# Fitting a minibinder to a TenpIN toxin

The surface our binder covers has two parts: a stretch of strand, rich in nonpolar side chains, and a helical face that mixes charged and aromatic ones. It belongs to a TenpIN family toxin from a type III toxin-antitoxin system of Actinobacillus. Every structure here is computed, and every verdict on binding is a prediction from a modelled interface rather than a measurement.

Target sequence: MLVKILGCDFAIPLHSNIKKGFILGINQETGIKHGLDYLKAICITDKTKYIGDRYYLKERQEFNKINNAQKHIIQEFEKFVKKYIKAVQEQNENILRTNYRNTTLVYYHHLLGITTK

Starting binder, 66 residues: MSDEEIRKILSEKAEEHNKKLGGKLSEEELKEAVDYGMDAVKSGLSLEVAIENSSSWMDYKNDEKN

Computed backbone of the complex, before any changes:
Amino acid sequence: MLVKILGCDFAIPLHSNIKKGFILGINQETGIKHGLDYLKAICITDKTKYIGDRYYLKERQEFNKINNAQKHIIQEFEKFVKKYIKAVQEQNENILRTNYRNTTLVYYHHLLGITTK
Amino acid sequence: MSDEEIRKILSEKAEEHNKKLGGKLSEEELKEAVDYGMDAVKSGLSLEVAIENSSSWMDYKNDEKN
């Protein structure tokens, strides 16, 4: 899912076994959740290479469900990223190690306007 | 099932989940969680998945308070 927030373009991937994101389904036997994985969002600098027709077409059958919830997902993802930025600025290591463990957002500090050492 | 009945179920589940978390979420935060679940239902997701989205939202809000 492509989302524009905070002046940045993000691709939110569809993954199995997500920890933070928009849940599309739950495996009844395992309890494993799948959906849009906010922790693994990728900031896109060249949309044409990432959002190529193959990727978009492959997800078409789930596109309708995501598209119907698009406004809500954008709002929640923006809050998720803003709270990440605040946690980094405040050096809140407890939140970073729990809520943002292994997030790809660490690679985009310069694009998010975070001046860290 | 009507929107009113769905919202009632989501509200009951949100209050139940808040108790499990220690009762720290405000009425406004619970309403936000219910609204999130309602949006999931209106998007074509099952009530079970909508409840899970509301609970996940509440877990996130609760972690901020700790």
């Amino acid at each position: 899912m492509l989302v524009k927030i905070l002046g940045c373009d993000f691709a939110i991937p569809l993954h199995s076994n997500i920890k933070k994101g928009f849940i599309l389904g739950i495996n009844q036997e395992t309890g494993i959740k799948h959906g849009l994985d906010y922790l693994k969002a990728i900031c896109i600098t060249d949309k044409t290479k990432y959002i190529g027709d193959r990727y978009y077409l492959k997800e078409r059958q789930e596109f309708n469900k995501i598209n119907n919830a698009q406004k809500h997902i954008i709002q929640e993802f923006e809050k998720f990223v803003k709270k990440y930025i605040k946690a980094v600025q405040e050096q809140n290591e407890n939140i970073l190690r729990t809520n943002y463990r292994n997030t790809t957002l660490v690679y985009y500090h310069h694009l998010l306007g975070i001046t860290t050492k | 099932m009507s929107d009113e009945e769905i919202r009632k179920i989501l509200s009951e589940k949100a209050e139940e989940h808040n108790k499990k978390l220690g009762g720290k979420l405000s009425e406004e935060e619970l309403k936000e969680a219910v609204d999130y679940g309602m949006d999931a239902v209106k998007s074509g997701l099952s009530l079970e998945v909508a409840i899970e989205n509301s609970s996940s939202w509440m877990d996130y809000k609760n972690d901020e308070k700790n």

The binder reaches the target with its second and third helices and the loop between them. All mutations are in the binder, and each mutant is compared with the reference, the best design so far.

## Mutant 1

Is Y36L with L45T and E52W an upgrade? No, a predicted downgrade. In the reference, helix 2's Tyr36 hydrogen-bonds to target Glu76, loop residue Leu45 rests on target Phe22 and Leu24, and helix 3's Glu52 pairs with target Lys33. The mutant gives up a hydroxyl, nonpolar surface and a charge together, and finds no reliable pose.

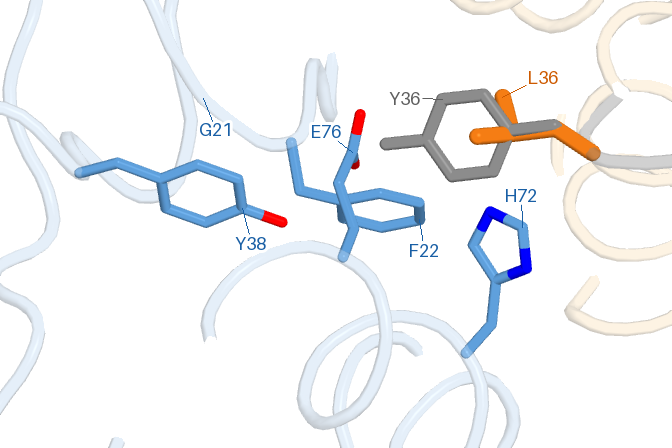
Y36L near target Phe22, His72 and Glu76, with the old side chain gray, the new orange and target residues blue. The close-ups each come from a single predicted structure, whose polar contacts are dashed; the text follows the consensus of the predictions, so the two can differ.

## Mutant 2

How does the mutant with D39E, S43M, V49L and K61F compare in affinity? It is predicted to match the reference closely. Glu39 keeps the hydrogen bond to target His72. Met43 trades serine's bond to the target's Ala69 backbone for broad packing, and Phe61 reaches target Lys83. But Leu49 loses target Ile23 and Leu24, and Tyr36 releases target Glu76, so gains and losses may cancel.

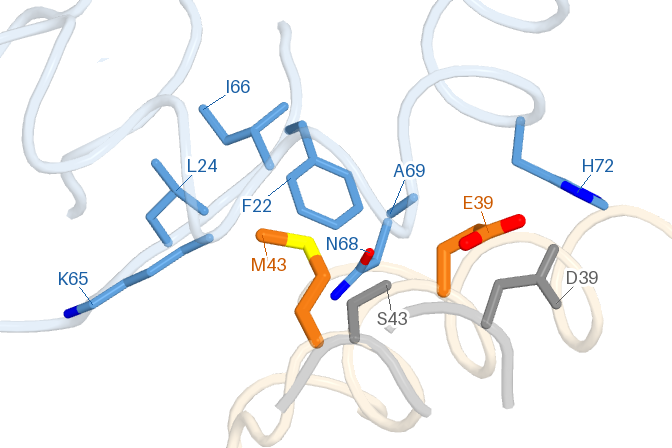
S43M and D39E among target Phe22, Leu24, Ala69 and His72.

## Mutant 3

Do Y36L and N53D leave binding better or worse? Worse, by prediction, and the placement is uncertain. Asn53, on helix 3, normally hydrogen-bonds to the backbone of target Ile23. Aspartate has the same shape but cannot donate a hydrogen bond and brings a charge beside nonpolar residues. Losing Tyr36 could also be responsible.

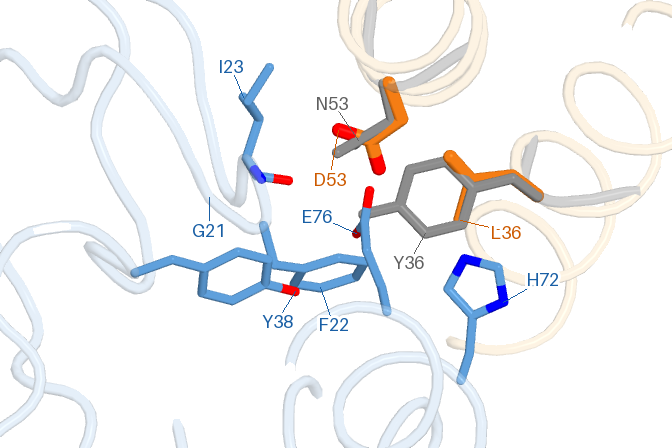
Y36L and N53D beside target Phe22, Ile23 and Glu76.

## Mutant 4

Is L25F with E28D and K61Q an upgrade? No, more of a sidegrade in the model. Binder positions 25 and 28 make no lasting target contact before or after. Gln61 gains a hydrogen bond to target Lys83, while the bond to target Glu76 merely passes from Tyr36 to Trp57.

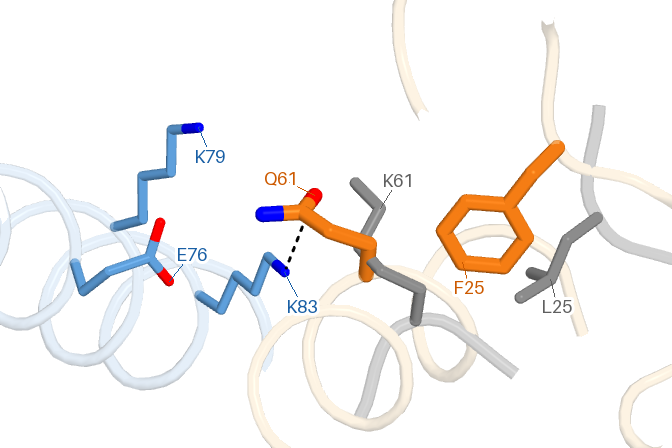
K61Q and L25F, with target Glu76, Lys79 and Lys83.

## Mutant 5

Where do E48Y and S56Q stand against the reference? Their computed affinity is about level with it. Tyr48 replaces a hydrogen bond to target Gln28 with packing there and on target Ile26. Gln56, unlike serine, bonds to the target's Gly21 backbone and Glu76. Such bonds may only replace bonds to water.

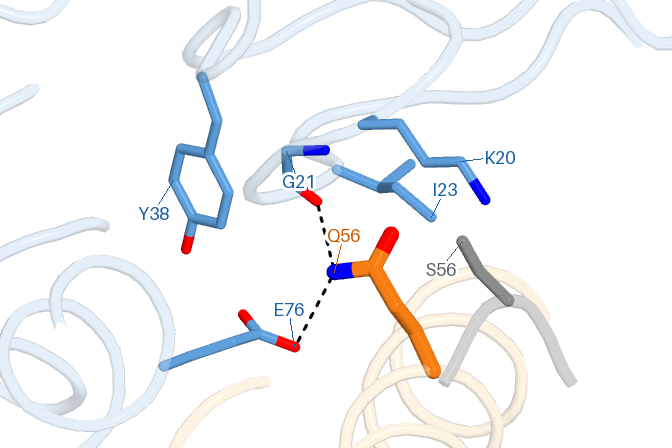
S56Q near target Gly21, Ile23 and Glu76.

## Mutant 6

Is binding better or worse with D39T, N53R, Y60E and D63K? The model says worse, and offers no trustworthy pose. Arginine is a long, charged substitute for Asn53 against the target's strand, and glutamate lacks the ring that Tyr60 lays on target Phe80. Either could matter, as could the other two mutations.

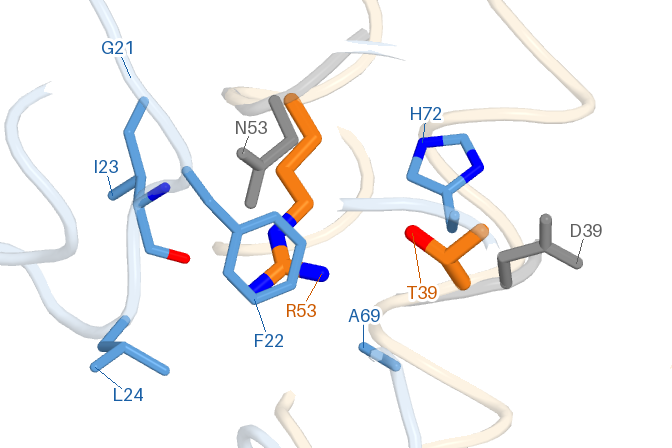
N53R and D39T with target Phe22, Ile23 and His72.

## Mutant 7

Is N53V with D63Q an upgrade? No, a computed downgrade, with no dependable docking. Asp63 only grazes target Asn99, so suspicion falls on position 53. Valine could pack, but its side chain cannot hydrogen-bond to the target's Ile23 backbone.

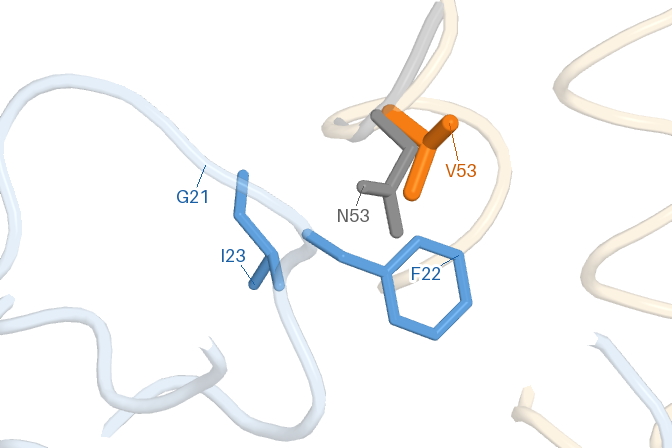
N53V beside target Gly21, Phe22 and Ile23.

## Mutant 8

How do D39Q, L45R, E48R and Y60H compare with the reference? They fall short in predicted affinity, and the pose is unresolved. Arg45 brings charge where leucine covers target Phe22 and Leu24, a plausible cost. The contacts of Asp39, Glu48 and Tyr60 are also at stake, so no single cause emerges.

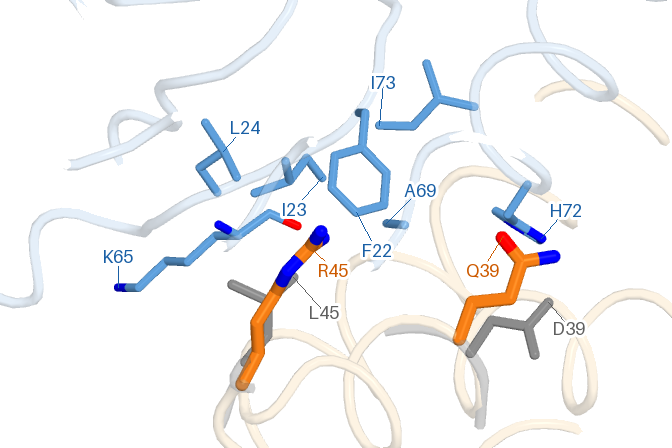
L45R and D39Q near target Phe22, Leu24 and His72.

## Mutant 9

With D39S, L45E, S56D and K61H, does the binder hold the target more tightly or less? Less tightly, the model predicts, with no settled placement. Position 45 now carries the opposite charge, suggesting that this nonpolar patch welcomes neither sign. The shorter Ser39 might also miss target His72.

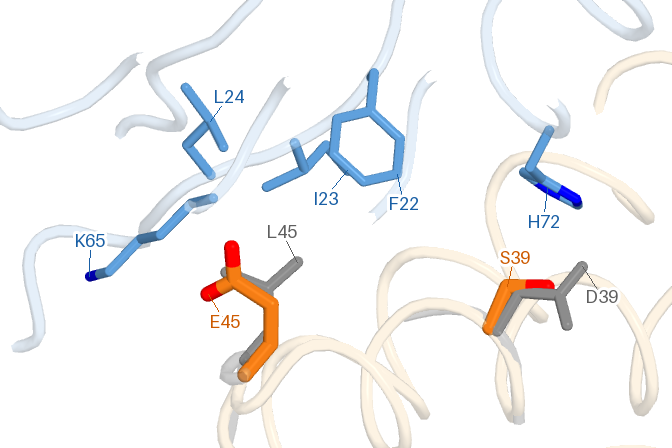
L45E and D39S near target Phe22, Leu24 and His72.

## Mutant 10

Is the combination of Y36R, D39H, A40Y and Y60F an upgrade? Yes, a large predicted upgrade, and it becomes the reference. Arg36 turns tyrosine's hydrogen bond with target Glu76 into a salt bridge and bonds to target His72. His39 stays against that histidine and reaches the target's Asn68 backbone.

Where Ala40 made no lasting contact, Tyr40 packs on target Phe22 and His72 and hydrogen-bonds to the latter, perhaps taking over the old Tyr36's aromatic role. Phe60 shifts from target Phe80 to Lys79. Surrounding the target's histidine probably helps, but the mutations share the credit.

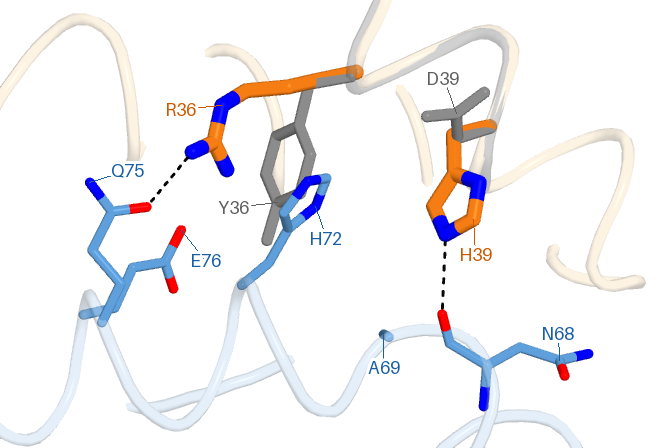
Y36R and D39H around target Asn68, His72 and Glu76.

## Mutant 11

How does the L45M and E64M mutant compare in affinity? It falls far short in the prediction and has no credible pose. Met64 cannot keep helix 3's salt bridge to target Lys79. Met45 remains nonpolar, but may fit target Phe22, Leu24 and Lys65 less well than leucine.

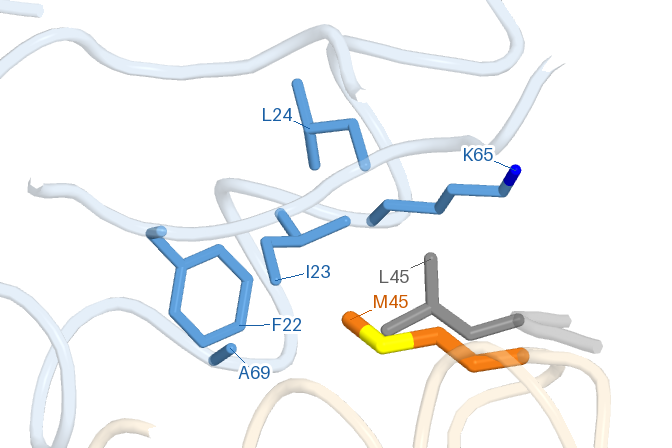
L45M among target Phe22, Leu24 and Lys65.

## Mutant 12

Is binding better or worse with V49A, E52V and F60Y? Far better, as modelled, and all three carry forward. Ala49 only brushes the strand that valine pressed against. Val52 exchanges the salt bridge with target Lys33 for packing on that lysine and target Ile23. Tyr60 spreads from target Lys79 to Glu76 and Phe80, and Trp57 gains target Glu76 and Lys79.

Smaller side chains may let helix 3 seat better. The gain comes even though Arg36 also loses its salt bridge.

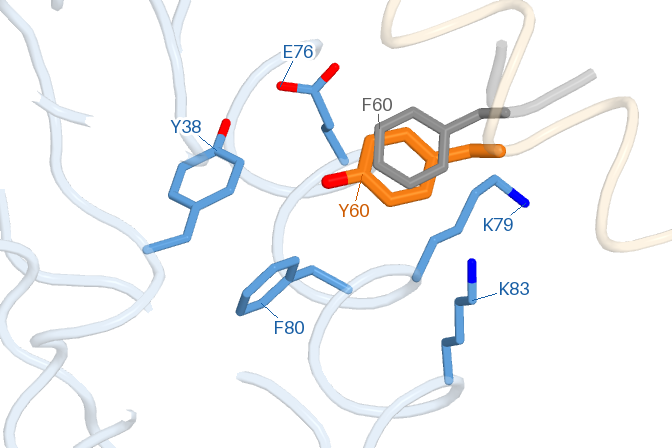
F60Y against target Glu76, Lys79 and Phe80.

## Mutant 13

Is S56E with Y60E an upgrade? No, a steep predicted downgrade. Glu56 makes only glancing contact. Glu60 forms a salt bridge with target Lys83 but abandons tyrosine's packing, and Val52 leaves target Ile23. Even with Arg36 paired to target Glu76 again, charge pairs seem a poor exchange for covered surface.

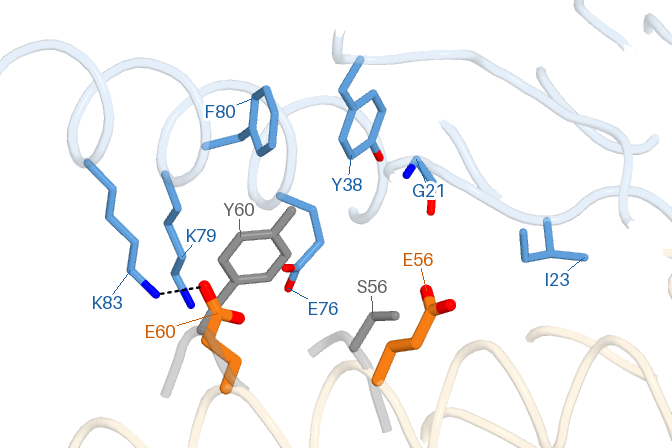
Y60E and S56E with target Ile23, Glu76, Phe80 and Lys83.

## Mutant 14

What affinity should we expect from Y40R, A49K, V52M and Y60I? Far below the reference, in a model unsure of the pose. The rings against target Phe22 and Phe80 both disappear, and longer side chains replace the small ones facing the strand. Lost packing and crowding are both plausible.

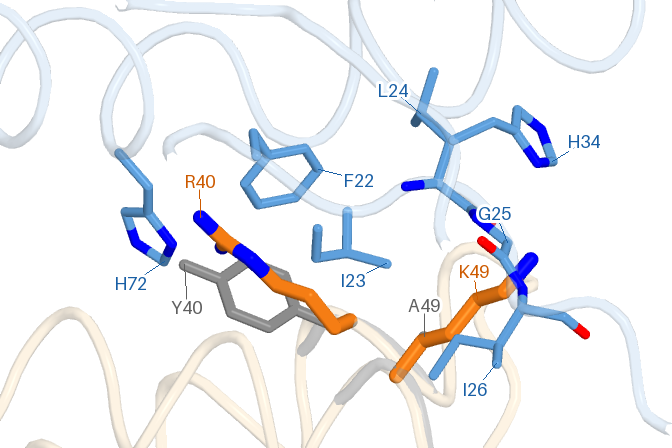
Y40R and A49K near target Phe22, Ile23, Ile26 and His72.

## Mutant 15

Do R36L, W57N and Y60N leave binding better or worse? Far worse, by computation. Leu36 still touches target His72 but loses arginine's hydrogen bonds. Both asparagines bond to target Glu76, yet neither covers the target's helix as the rings did, which probably explains part of the drop.

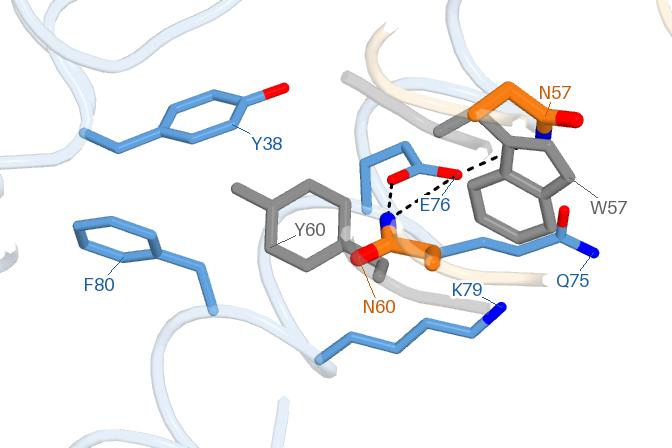
Y60N and W57N facing target Glu76, Lys79 and Phe80.

## Mutant 16

Is S43G with K61L an upgrade? Yes, a predicted upgrade, giving a new reference. Gly43 gives up serine's packing on target Asn68, while His39 gains packing and hydrogen bonds there, perhaps using the freed room. Leu61 makes no lasting contact but removes a positive charge near target Lys79. Either change could help.

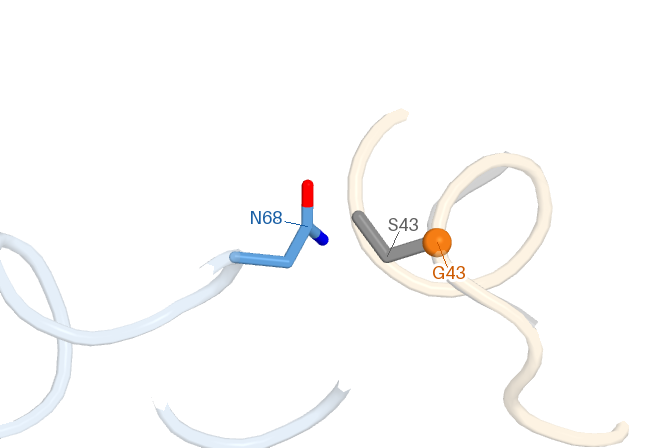
S43G next to target Asn68.

## Mutant 17

How do H39N, W57K and Y60A measure up? The reference is predicted to outperform them by far. Asn39 retains only a backbone hydrogen bond to target Asn68. Lys57 pairs with target Glu76 but sits near the like charge of target Lys79, and Ala60 loses contact. Again, shedding rings appears costly.

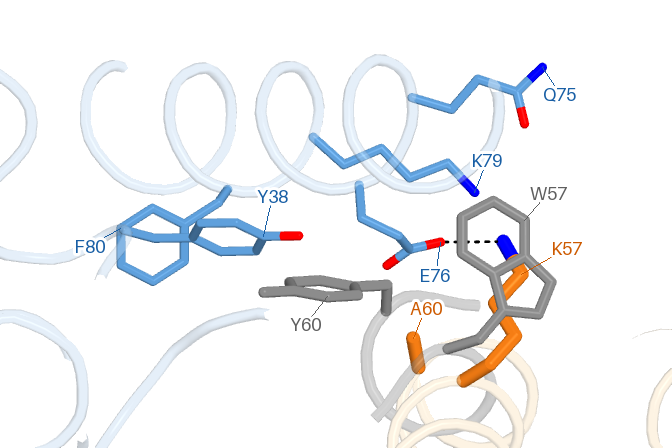
W57K and Y60A opposite target Glu76, Lys79 and Phe80.

## Mutant 18

Is binding better or worse with G44W and L45I? Far worse in the prediction, with no convincing pose. Gly44 just skims target Lys65, and tryptophan may crowd it or strain the loop. Isoleucine branches nearer the backbone than leucine, which may spoil the fit on target Phe22.

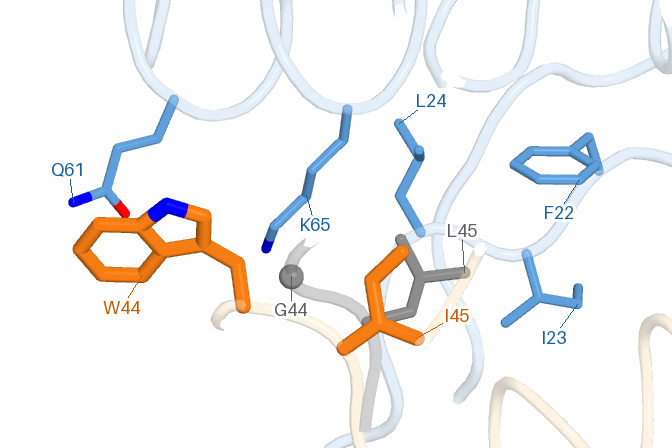
L45I and G44W near target Phe22, Leu24 and Lys65.

## What the target asks for

Mutant 16 is the best design, predicted to bind far better than the start through a confidently modelled interface. It carries Y36R, D39H, A40Y, S43G, V49A, E52V and K61L, with Tyr60 restored.

Final binder: MSDEEIRKILSEKAEEHNKKLGGKLSEEELKEAVDRGMHYVKGGLSLEAAIVNSSSWMDYLNDEKN

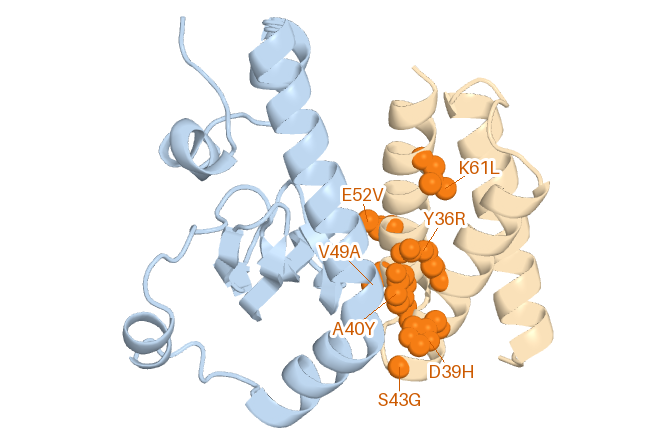
The final complex, with the target pale blue, the binder pale orange and side chains that differ from the start as orange spheres.

The predictions favor surrounding target His72 with side chains that both pack and hydrogen-bond: Arg36, His39 and Tyr40. Along the target's strand, they favor Leu45 on Phe22, small nonpolar residues at binder positions 49 and 52, and Asn53's amide on the Ile23 backbone. Across target Glu76, Lys79 and Phe80, they favor the binder's Trp57 and Tyr60, with Asp63 and Glu64 meeting target Lys83 and Lys79.

They argue against replacing Leu45 or Asn53, adding bulk at binder position 44, placing positive charge near target Lys79, and trading rings for isolated polar contacts. Since every mutant combines mutations, each preference remains an inference.